The starting design is a 119-residue nanobody against a carbonic anhydrase from Candidatus Levybacteria. It sits across a helix and a neighbouring strand of the target, using framework residues as well as all three CDRs. Every structure and binding outcome here is a computational prediction, and none has been measured in an assay.

Target sequence: MSGKAKIGETFFTSVGCMDGRVQKAVGEYASLLFGAEYPDTITRAGLDGAFAKEDIDPEVYEAIKAMIFVSVDKHSSYGIIVHGHEECAGNPVAHDQHKKDIKKSVETIKKMVTGRNIEVRGVYVRLNPRIKIEVVI

Starting nanobody: EVQLQESGGGLVQAGGSLRLSCAASGRTFDIDYVGWFRQAPGKEREFVAEIDLSSGTPYYADSVKGRFTISRDNAKNTVYLQMNSLKPEDTAVYYCAALGLDEGTQRYWGQGTQVTVSS

The predicted pose of the binder on its target:
Amino acid sequence: MSGKAKIGETFFTSVGCMDGRVQKAVGEYASLLFGAEYPDTITRAGLDGAFAKEDIDPEVYEAIKAMIFVSVDKHSSYGIIVHGHEECAGNPVAHDQHKKDIKKSVETIKKMVTGRNIEVRGVYVRLNPRIKIEVVI
Amino acid sequence: EVQLQESGGGLVQAGGSLRLSCAASGRTFDIDYVGWFRQAPGKEREFVAEIDLSSGTPYYADSVKGRFTISRDNAKNTVYLQMNSLKPEDTAVYYCAALGLDEGTQRYWGQGTQVTVSS
């Protein structure tokens, strides 16, 4: 993990599914939203579902948390975008359930970063008929 | 190619109002989102507000919620930022930016318009 950003480099934190179809769109959207150039991209298949559980797997929780804090504390992240997407193999649920899962995941991450004064936003990515980002929270 | 032109900046007393416009020309139907950003001297550029052009749904930075309103007029290819209850801290160059997601990603910036809020 790179320790320090070079002068002028700006970062934000992207947390969501590993699906490659959504990474560019989420990255460019959040880059504009947060005013930062580089996504620290933290992924797990079906992450929105995994973080929506009442009893999140502790190993998954701690691994994601560690990466979030590298982004927030070492890269001075401008904000955290949490995302899920349509037709996700790791969380194969309907649009409305994805949005509920994203809301819960945002809540979990907000609690995780309490005291850091960092913005956490949630988006749902549609793939059909074309790629589109829907803001959840 | 999309060109963005901001207008409506100027000098205003604290507590006053200004309305910024971002007029888009060129291939404007490729644009999905328009946002306003600002940069004060010696500070990093910061997000102010955005609007989803298809739904009209706005989002705001916490520092401007309740004071600023973003809106659109799709027929004129123009996005507006109504700024009320202005504070000296709002002094900055305001930029509009547009993002299109179709067939890859395309991002465009305006030239900026100065807003100066005097106490």

Numbering is sequential along each chain and follows no antibody scheme. On the helix side, the binder's Phe37, Phe47, Leu99 and Trp109 cover target Leu32 and Leu33, while binder Arg107 pairs with target Glu28. On the strand side, binder Asp32 and Asp52 form salt bridges with target Arg130 and Lys132. Each mutant is made from the running best and compared with it.

T105D is predicted to be a large step down from the starting design. The binder's Thr105, in CDR3, rests against target Glu28, and with aspartate there the model finds no reliable binding arrangement. The likely reason is repulsion, since the mutation puts one carboxylate next to another.

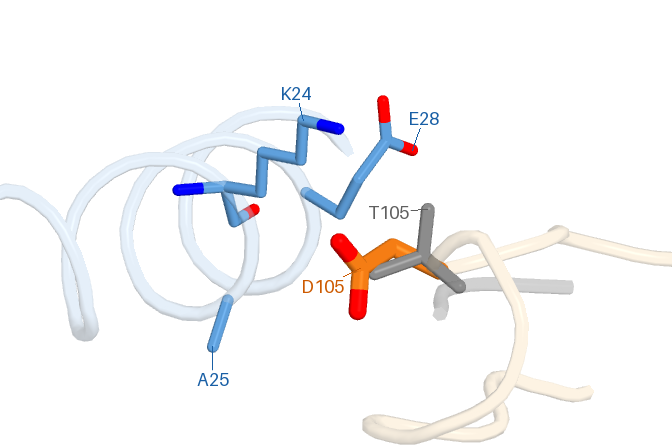
T105D, overlaid on the earlier pose near target Lys24, Ala25 and Glu28, with the old side chain gray, the new one orange and target residues blue. The close-ups each come from a single predicted structure, whose polar contacts are dashed; the text counts only contacts that most of the models share.

With D32W/T105K, predicted affinity falls sharply, and the complex cannot be placed with confidence. Tryptophan removes the salt bridge from CDR1 Asp32 to target Arg130 and adds considerable bulk. Lysine at 105 might seem a natural partner for target Glu28, but any benefit is hidden in this pairing, and either mutation could be responsible.

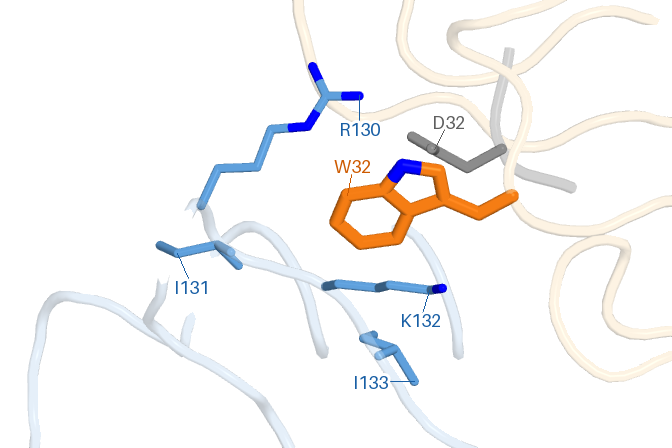
D32W beside target Arg130, Ile131, Lys132 and Ile133.

Y33H/T105S improves predicted affinity and becomes the running best. In CDR1, His33 keeps the hydrogen bond that tyrosine makes to the backbone of target Ile133, and adds contact with target Tyr29. Ser105 still lies against target Glu28, and binder Tyr59 gains a hydrogen bond to the target's Val135 backbone. Two smaller polar side chains may let the surfaces settle together, though their contributions can't be separated.

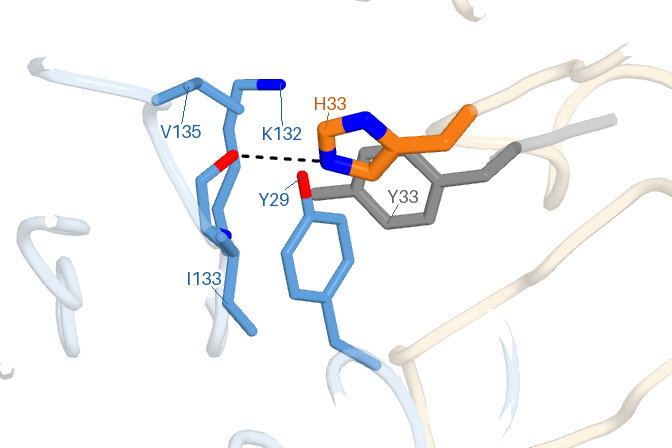
Y33H among target Tyr29, Lys132, Ile133 and Val135.

D52L/Y59F seems, in the model, to bind far less strongly than the running best, and gives no dependable pose. Both mutations strip polar groups from CDR2. Leucine cannot replace Asp52's salt bridge to target Lys132, and phenylalanine lacks the hydroxyl with which Tyr59 can bond to the target's Val135 backbone. Either loss could leave a polar target group without a partner.

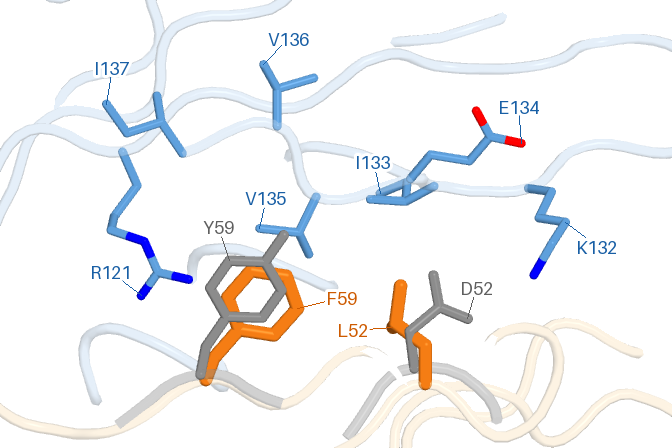
D52L/Y59F, overlaid on the earlier pose near target Arg121 and Lys132 through Ile137.

E50Q is a predicted regression from the running best. At this CDR2 position, glutamine keeps both the hydrogen bond and the packing that glutamate has with target Tyr29, and binder Leu101 even picks up target Ile131. The contacts therefore don't explain the drop. Since the two side chains are nearly the same shape, my inference is that the negative charge matters.

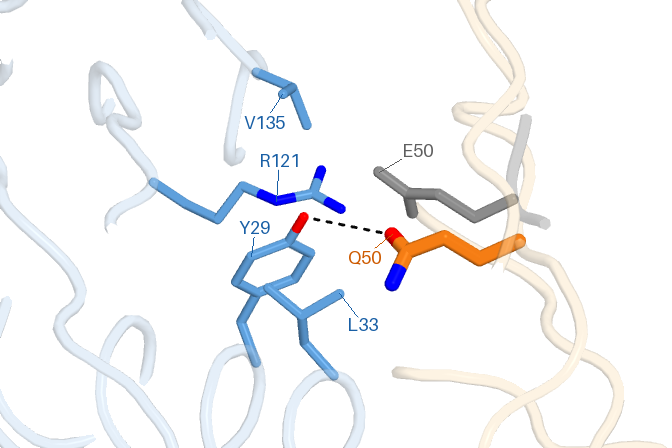
E50Q with target Tyr29, Leu33, Arg121 and Val135.

For H33F/D52N, computed affinity decreases steeply. Phe33 lies against target Tyr29 and Ile133 but cannot make histidine's hydrogen bond to the backbone. Asn52 gives up the salt bridge to target Lys132 and only grazes Ile133.

The rest of the interface shifts too. Binder Leu99 gains contact with target Leu32 and Gly104 bonds to target Lys24, while binder Glu44, Tyr59 and Ala97 lose contacts with target Tyr78, Val135 and Leu32, respectively. Similar shape is apparently no substitute for the original polar interactions.

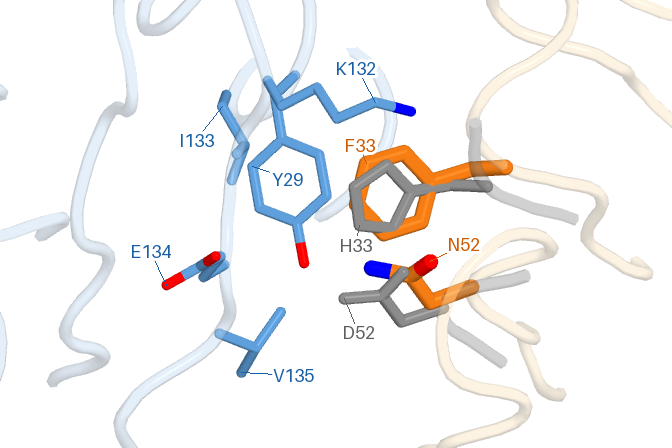
H33F/D52N beside target Tyr29 and Lys132 through Val135.

H33T/Y59W leaves predicted affinity badly compromised, with no trustworthy model of the complex. Threonine may be too short to span target Tyr29 and the Ile133 backbone as His33 does. Tryptophan, meanwhile, puts a larger ring where Tyr59 both touches and hydrogen-bonds to target Val135. Either change could spoil the fit.

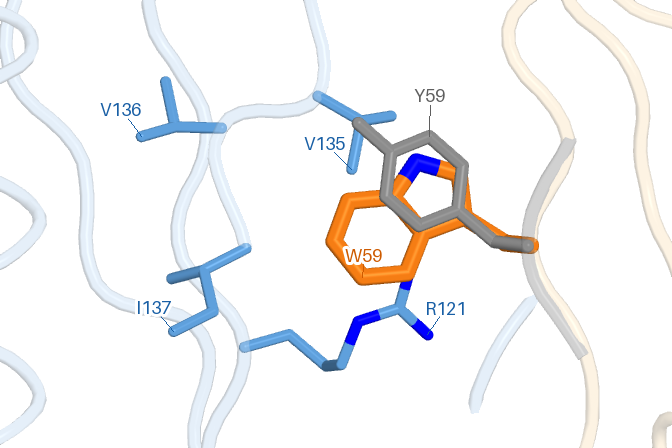
Y59W, overlaid on the earlier pose near target Arg121, Val135, Val136 and Ile137.

L101I appears to bind less strongly than the running best in the prediction. Leu101 in CDR3 nestles against target Ala25, Lys132 and Ile133, whereas isoleucine only brushes Ile131. The neighbouring binder Asp102 also loses contact with target Arg130. Leucine and isoleucine are equally large and both hydrophobic, so this points to shape: branching closer to the backbone probably keeps the side chain from reaching the same surface.

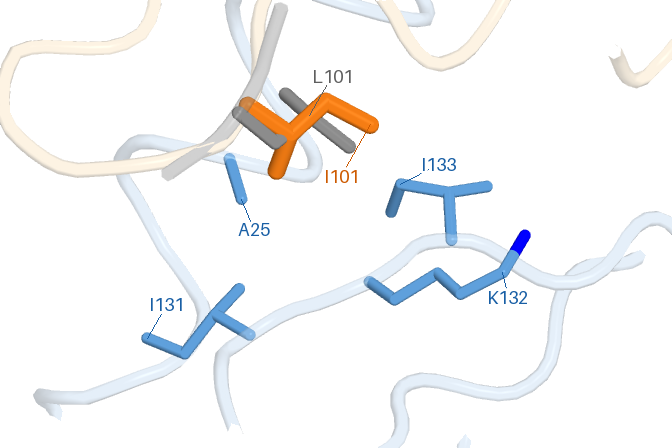
L101I among target Ala25, Ile131, Lys132 and Ile133.

D32G/Y59W comes out far below the running best in predicted binding, and its placement is uncertain. Glycine removes Asp32's salt bridge to target Arg130 and may loosen CDR1, while tryptophan again replaces the tyrosine against target Val135. Both mutants containing Trp59 fare poorly, but each carries a second mutation that could account for it.

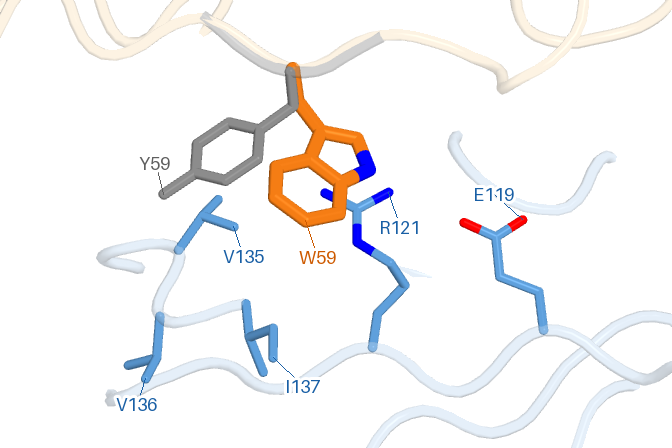
Y59W, overlaid on the earlier pose near target Glu119, Arg121 and Val135 through Ile137.

With I31L/S54D, predicted affinity increases, and both mutations are carried forward. In CDR2, Ser54 offers target Lys132 a hydrogen bond, but Asp54 lies against that lysine and forms salt bridges with both it and Arg130. Binder Asp32 now engages Lys132 as well, and Ser105 bonds to the target's Ala25 backbone.

In CDR1, Leu31 just reaches target Arg130, where isoleucine has no lasting contact. An extra acid facing two basic residues is the more persuasive explanation, although it isn't tested alone.

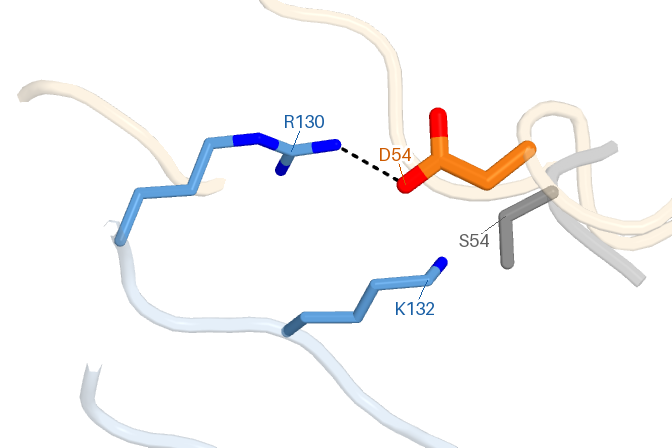
S54D next to target Arg130 and Lys132.

D54S/L101D severely weakens predicted binding, and no convincing pose emerges. Returning to serine removes Asp54's salt bridges to target Arg130 and Lys132. Aspartate at 101 puts a charge where leucine covers a largely nonpolar patch formed by target Ala25, Ile131, Lys132 and Ile133. Earlier designs dock well with Ser54, so I suspect mainly the cost of burying that charge.

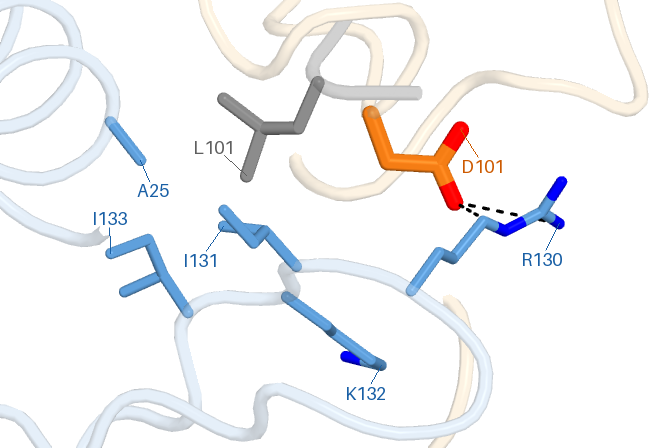
L101D beside target Ala25 and Arg130 through Ile133.

L31V/D32T looks much weaker than the running best in the model. Val31 loses leucine's light touch on target Arg130. The bigger change is at 32, where aspartate pairs with target Arg130 and Lys132 and bonds to the Ile133 backbone, while threonine makes only glancing contact with Arg130. A neutral hydroxyl is probably a poor replacement for that carboxylate.

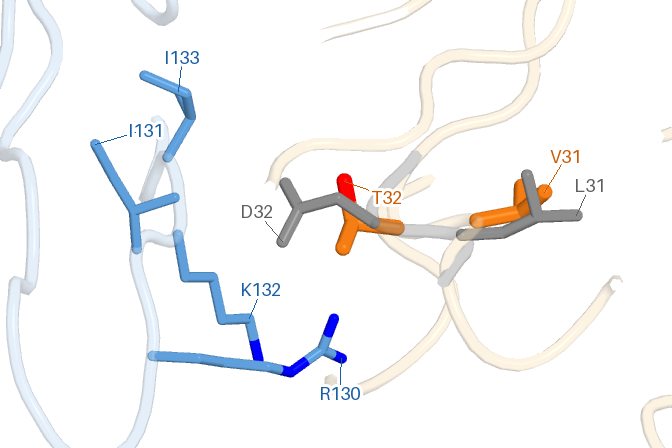
L31V/D32T near target Arg130 through Ile133.

E103R/Q106K gives essentially no predicted change, so the running best stays. Neither CDR3 position holds a steady contact with the target before or after. Even a charge reversal seems to be tolerated at a position that lies off the interface.

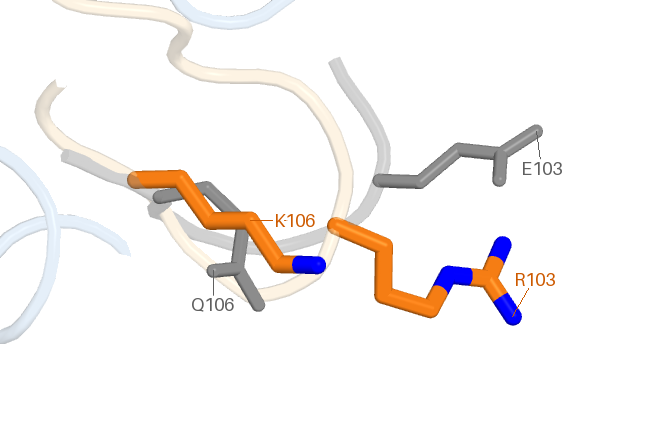
E103R/Q106K, with no target residue close enough to draw.

For L53W/Y59S, computed affinity rises, making this the running best. Ser59 trades tyrosine's packing on target Val135 for a hydrogen bond to target Arg121. Trp53, also in CDR2, skims target Lys132, where leucine has no persistent contact, and the backbone of binder Asp32 gains a hydrogen bond to that lysine.

CDR3 gives up some contacts: Leu101 with target Lys132, Ser105 with the Ala25 backbone, and Arg107's packing against Glu28. Neither mutation can take sole credit, but the model clearly doesn't require an aromatic ring at 59.

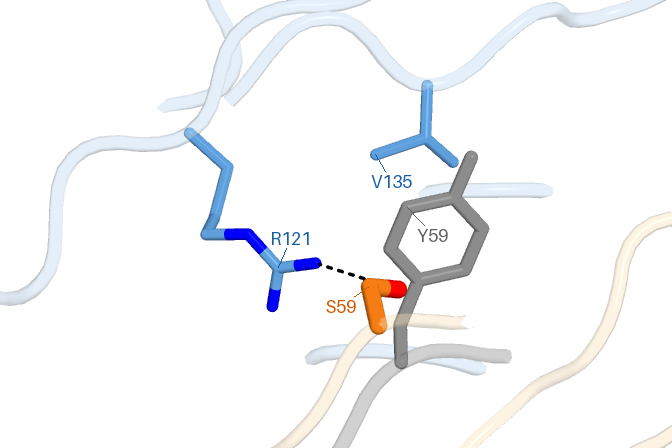
Y59S with target Arg121 and Val135.

W53Y/A97P greatly reduces predicted affinity and leaves the binding mode unresolved. Trp53 has only marginal contact with target Lys132, and Ala97 has no steady contact in the running best, so lost contacts explain little. Proline at the base of CDR3 removes a backbone NH and could distort the strand supporting the loop, though the tyrosine may contribute too.

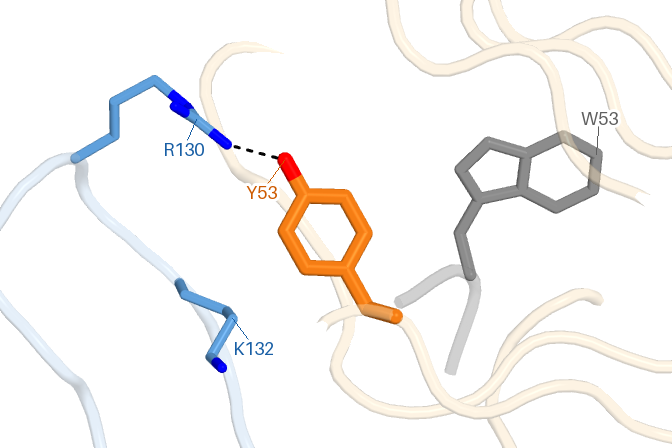
W53Y near target Arg130 and Lys132.

L99V/R107P is predicted to bind about as strongly as the running best and is not kept. In CDR3, Leu99 touches target Glu28 and Tyr29, while Val99 touches Tyr29 and Leu32. Pro107 abandons all of arginine's contacts, including the salt bridge to target Glu28 and the hydrogen bond to Ser31.

Elsewhere, binder Asp30 pairs with target Arg130 as Asp54 lets go of it, His33 bonds to the target's Ile133 backbone, and Ala97 meets target Leu32. The salt bridge from binder Glu50 to target Arg121 is lost, as is Asp32's backbone bond to Lys132. These exchanges may roughly cancel, which suggests that Arg107 is less essential than it looks.

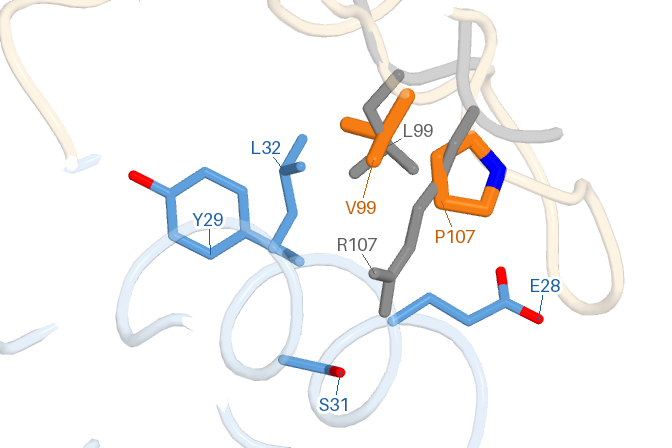
L99V/R107P along target Glu28, Tyr29, Ser31 and Leu32.

G100K is a predicted improvement and takes over as the running best. Neither glycine nor lysine at this CDR3 position makes lasting contact with the target. Next door, binder Leu99 shifts from target Glu28 to Leu32, and binder Asp32 loses its packing against target Lys132. Replacing glycine may restrain the loop and steer Leu99 toward a more hydrophobic partner, but the contacts don't establish that.

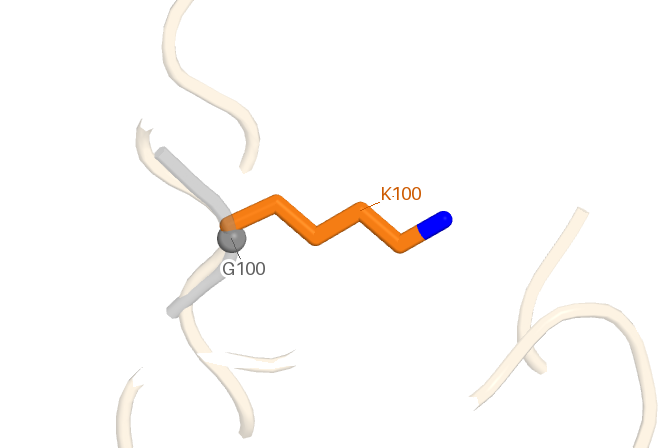
G100K, with no target residue near enough to be shown.

With L31F/D32E, predicted affinity drops a long way. Phe31 loses leucine's faint contacts with target Arg130 and Lys132. Glu32 pairs with target Arg130 but gives up aspartate's salt bridge and backbone bond to Lys132, plus its bond to the Ile133 backbone. Binder His33 gains a bond to that backbone, while Leu99 loses target Leu32. The charge is conserved, so glutamate's extra length or phenylalanine's bulk probably upsets the geometry.

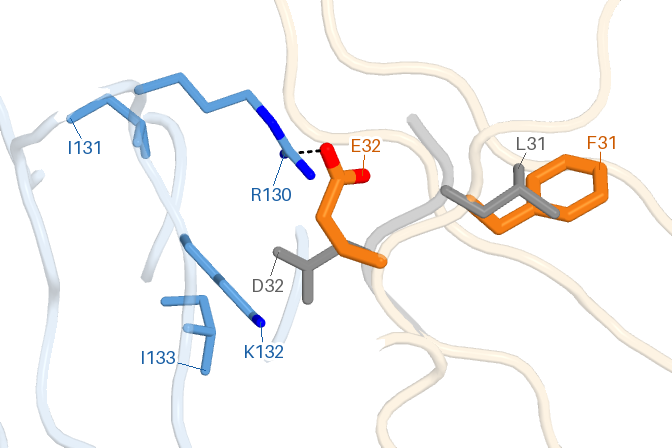
L31F/D32E beside target Arg130 through Ile133.

The best design overall is the G100K mutant, which carries I31L/Y33H/L53W/S54D/Y59S/G100K/T105S relative to the start. It is predicted to bind far better than the starting design, with a confidently modelled interface.

Final nanobody: EVQLQESGGGLVQAGGSLRLSCAASGRTFDLDHVGWFRQAPGKEREFVAEIDWDSGTPSYADSVKGRFTISRDNAKNTVYLQMNSLKPEDTAVYYCAALKLDEGSQRYWGQGTQVTVSS

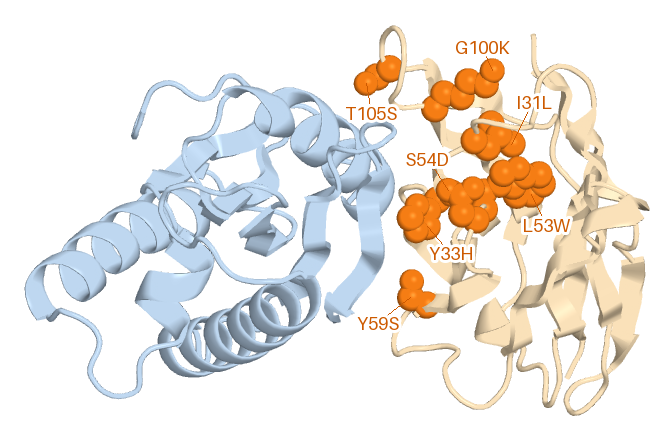
The whole final complex, with the target pale blue, the binder pale orange and the side chains that differ from the start as orange spheres.

For this target, the predictions favor a cluster of short acids facing its Arg130 and Lys132, supplied by binder Asp32, Asp52 and Asp54. Every mutant that replaces one of them fares much worse, although each has a second mutation. Around target Tyr29, they favor the charged Glu50, which also reaches target Arg121 in the final design, and the compact polar ring of His33.

The nonpolar surfaces call for well-fitted hydrophobic side chains: Leu101 against target Ala25 and Ile133, and Leu99 against Tyr29 and Leu32. Framework Phe37, Phe47 and Trp109 cover target Leu32 and Leu33, and Glu44 meets target Tyr78, though none of these four is varied. Small hydroxyl side chains suit binder positions 59 and 105, and lysine is preferred to glycine at 100. Positions 103, 106 and 107 appear more forgiving.

The predictions argue against an acid at 105 beside target Glu28, neutralizing Glu50, and isoleucine at 101. With less certainty, they also disfavor a charge at 101, tryptophan at 59 and proline at 97.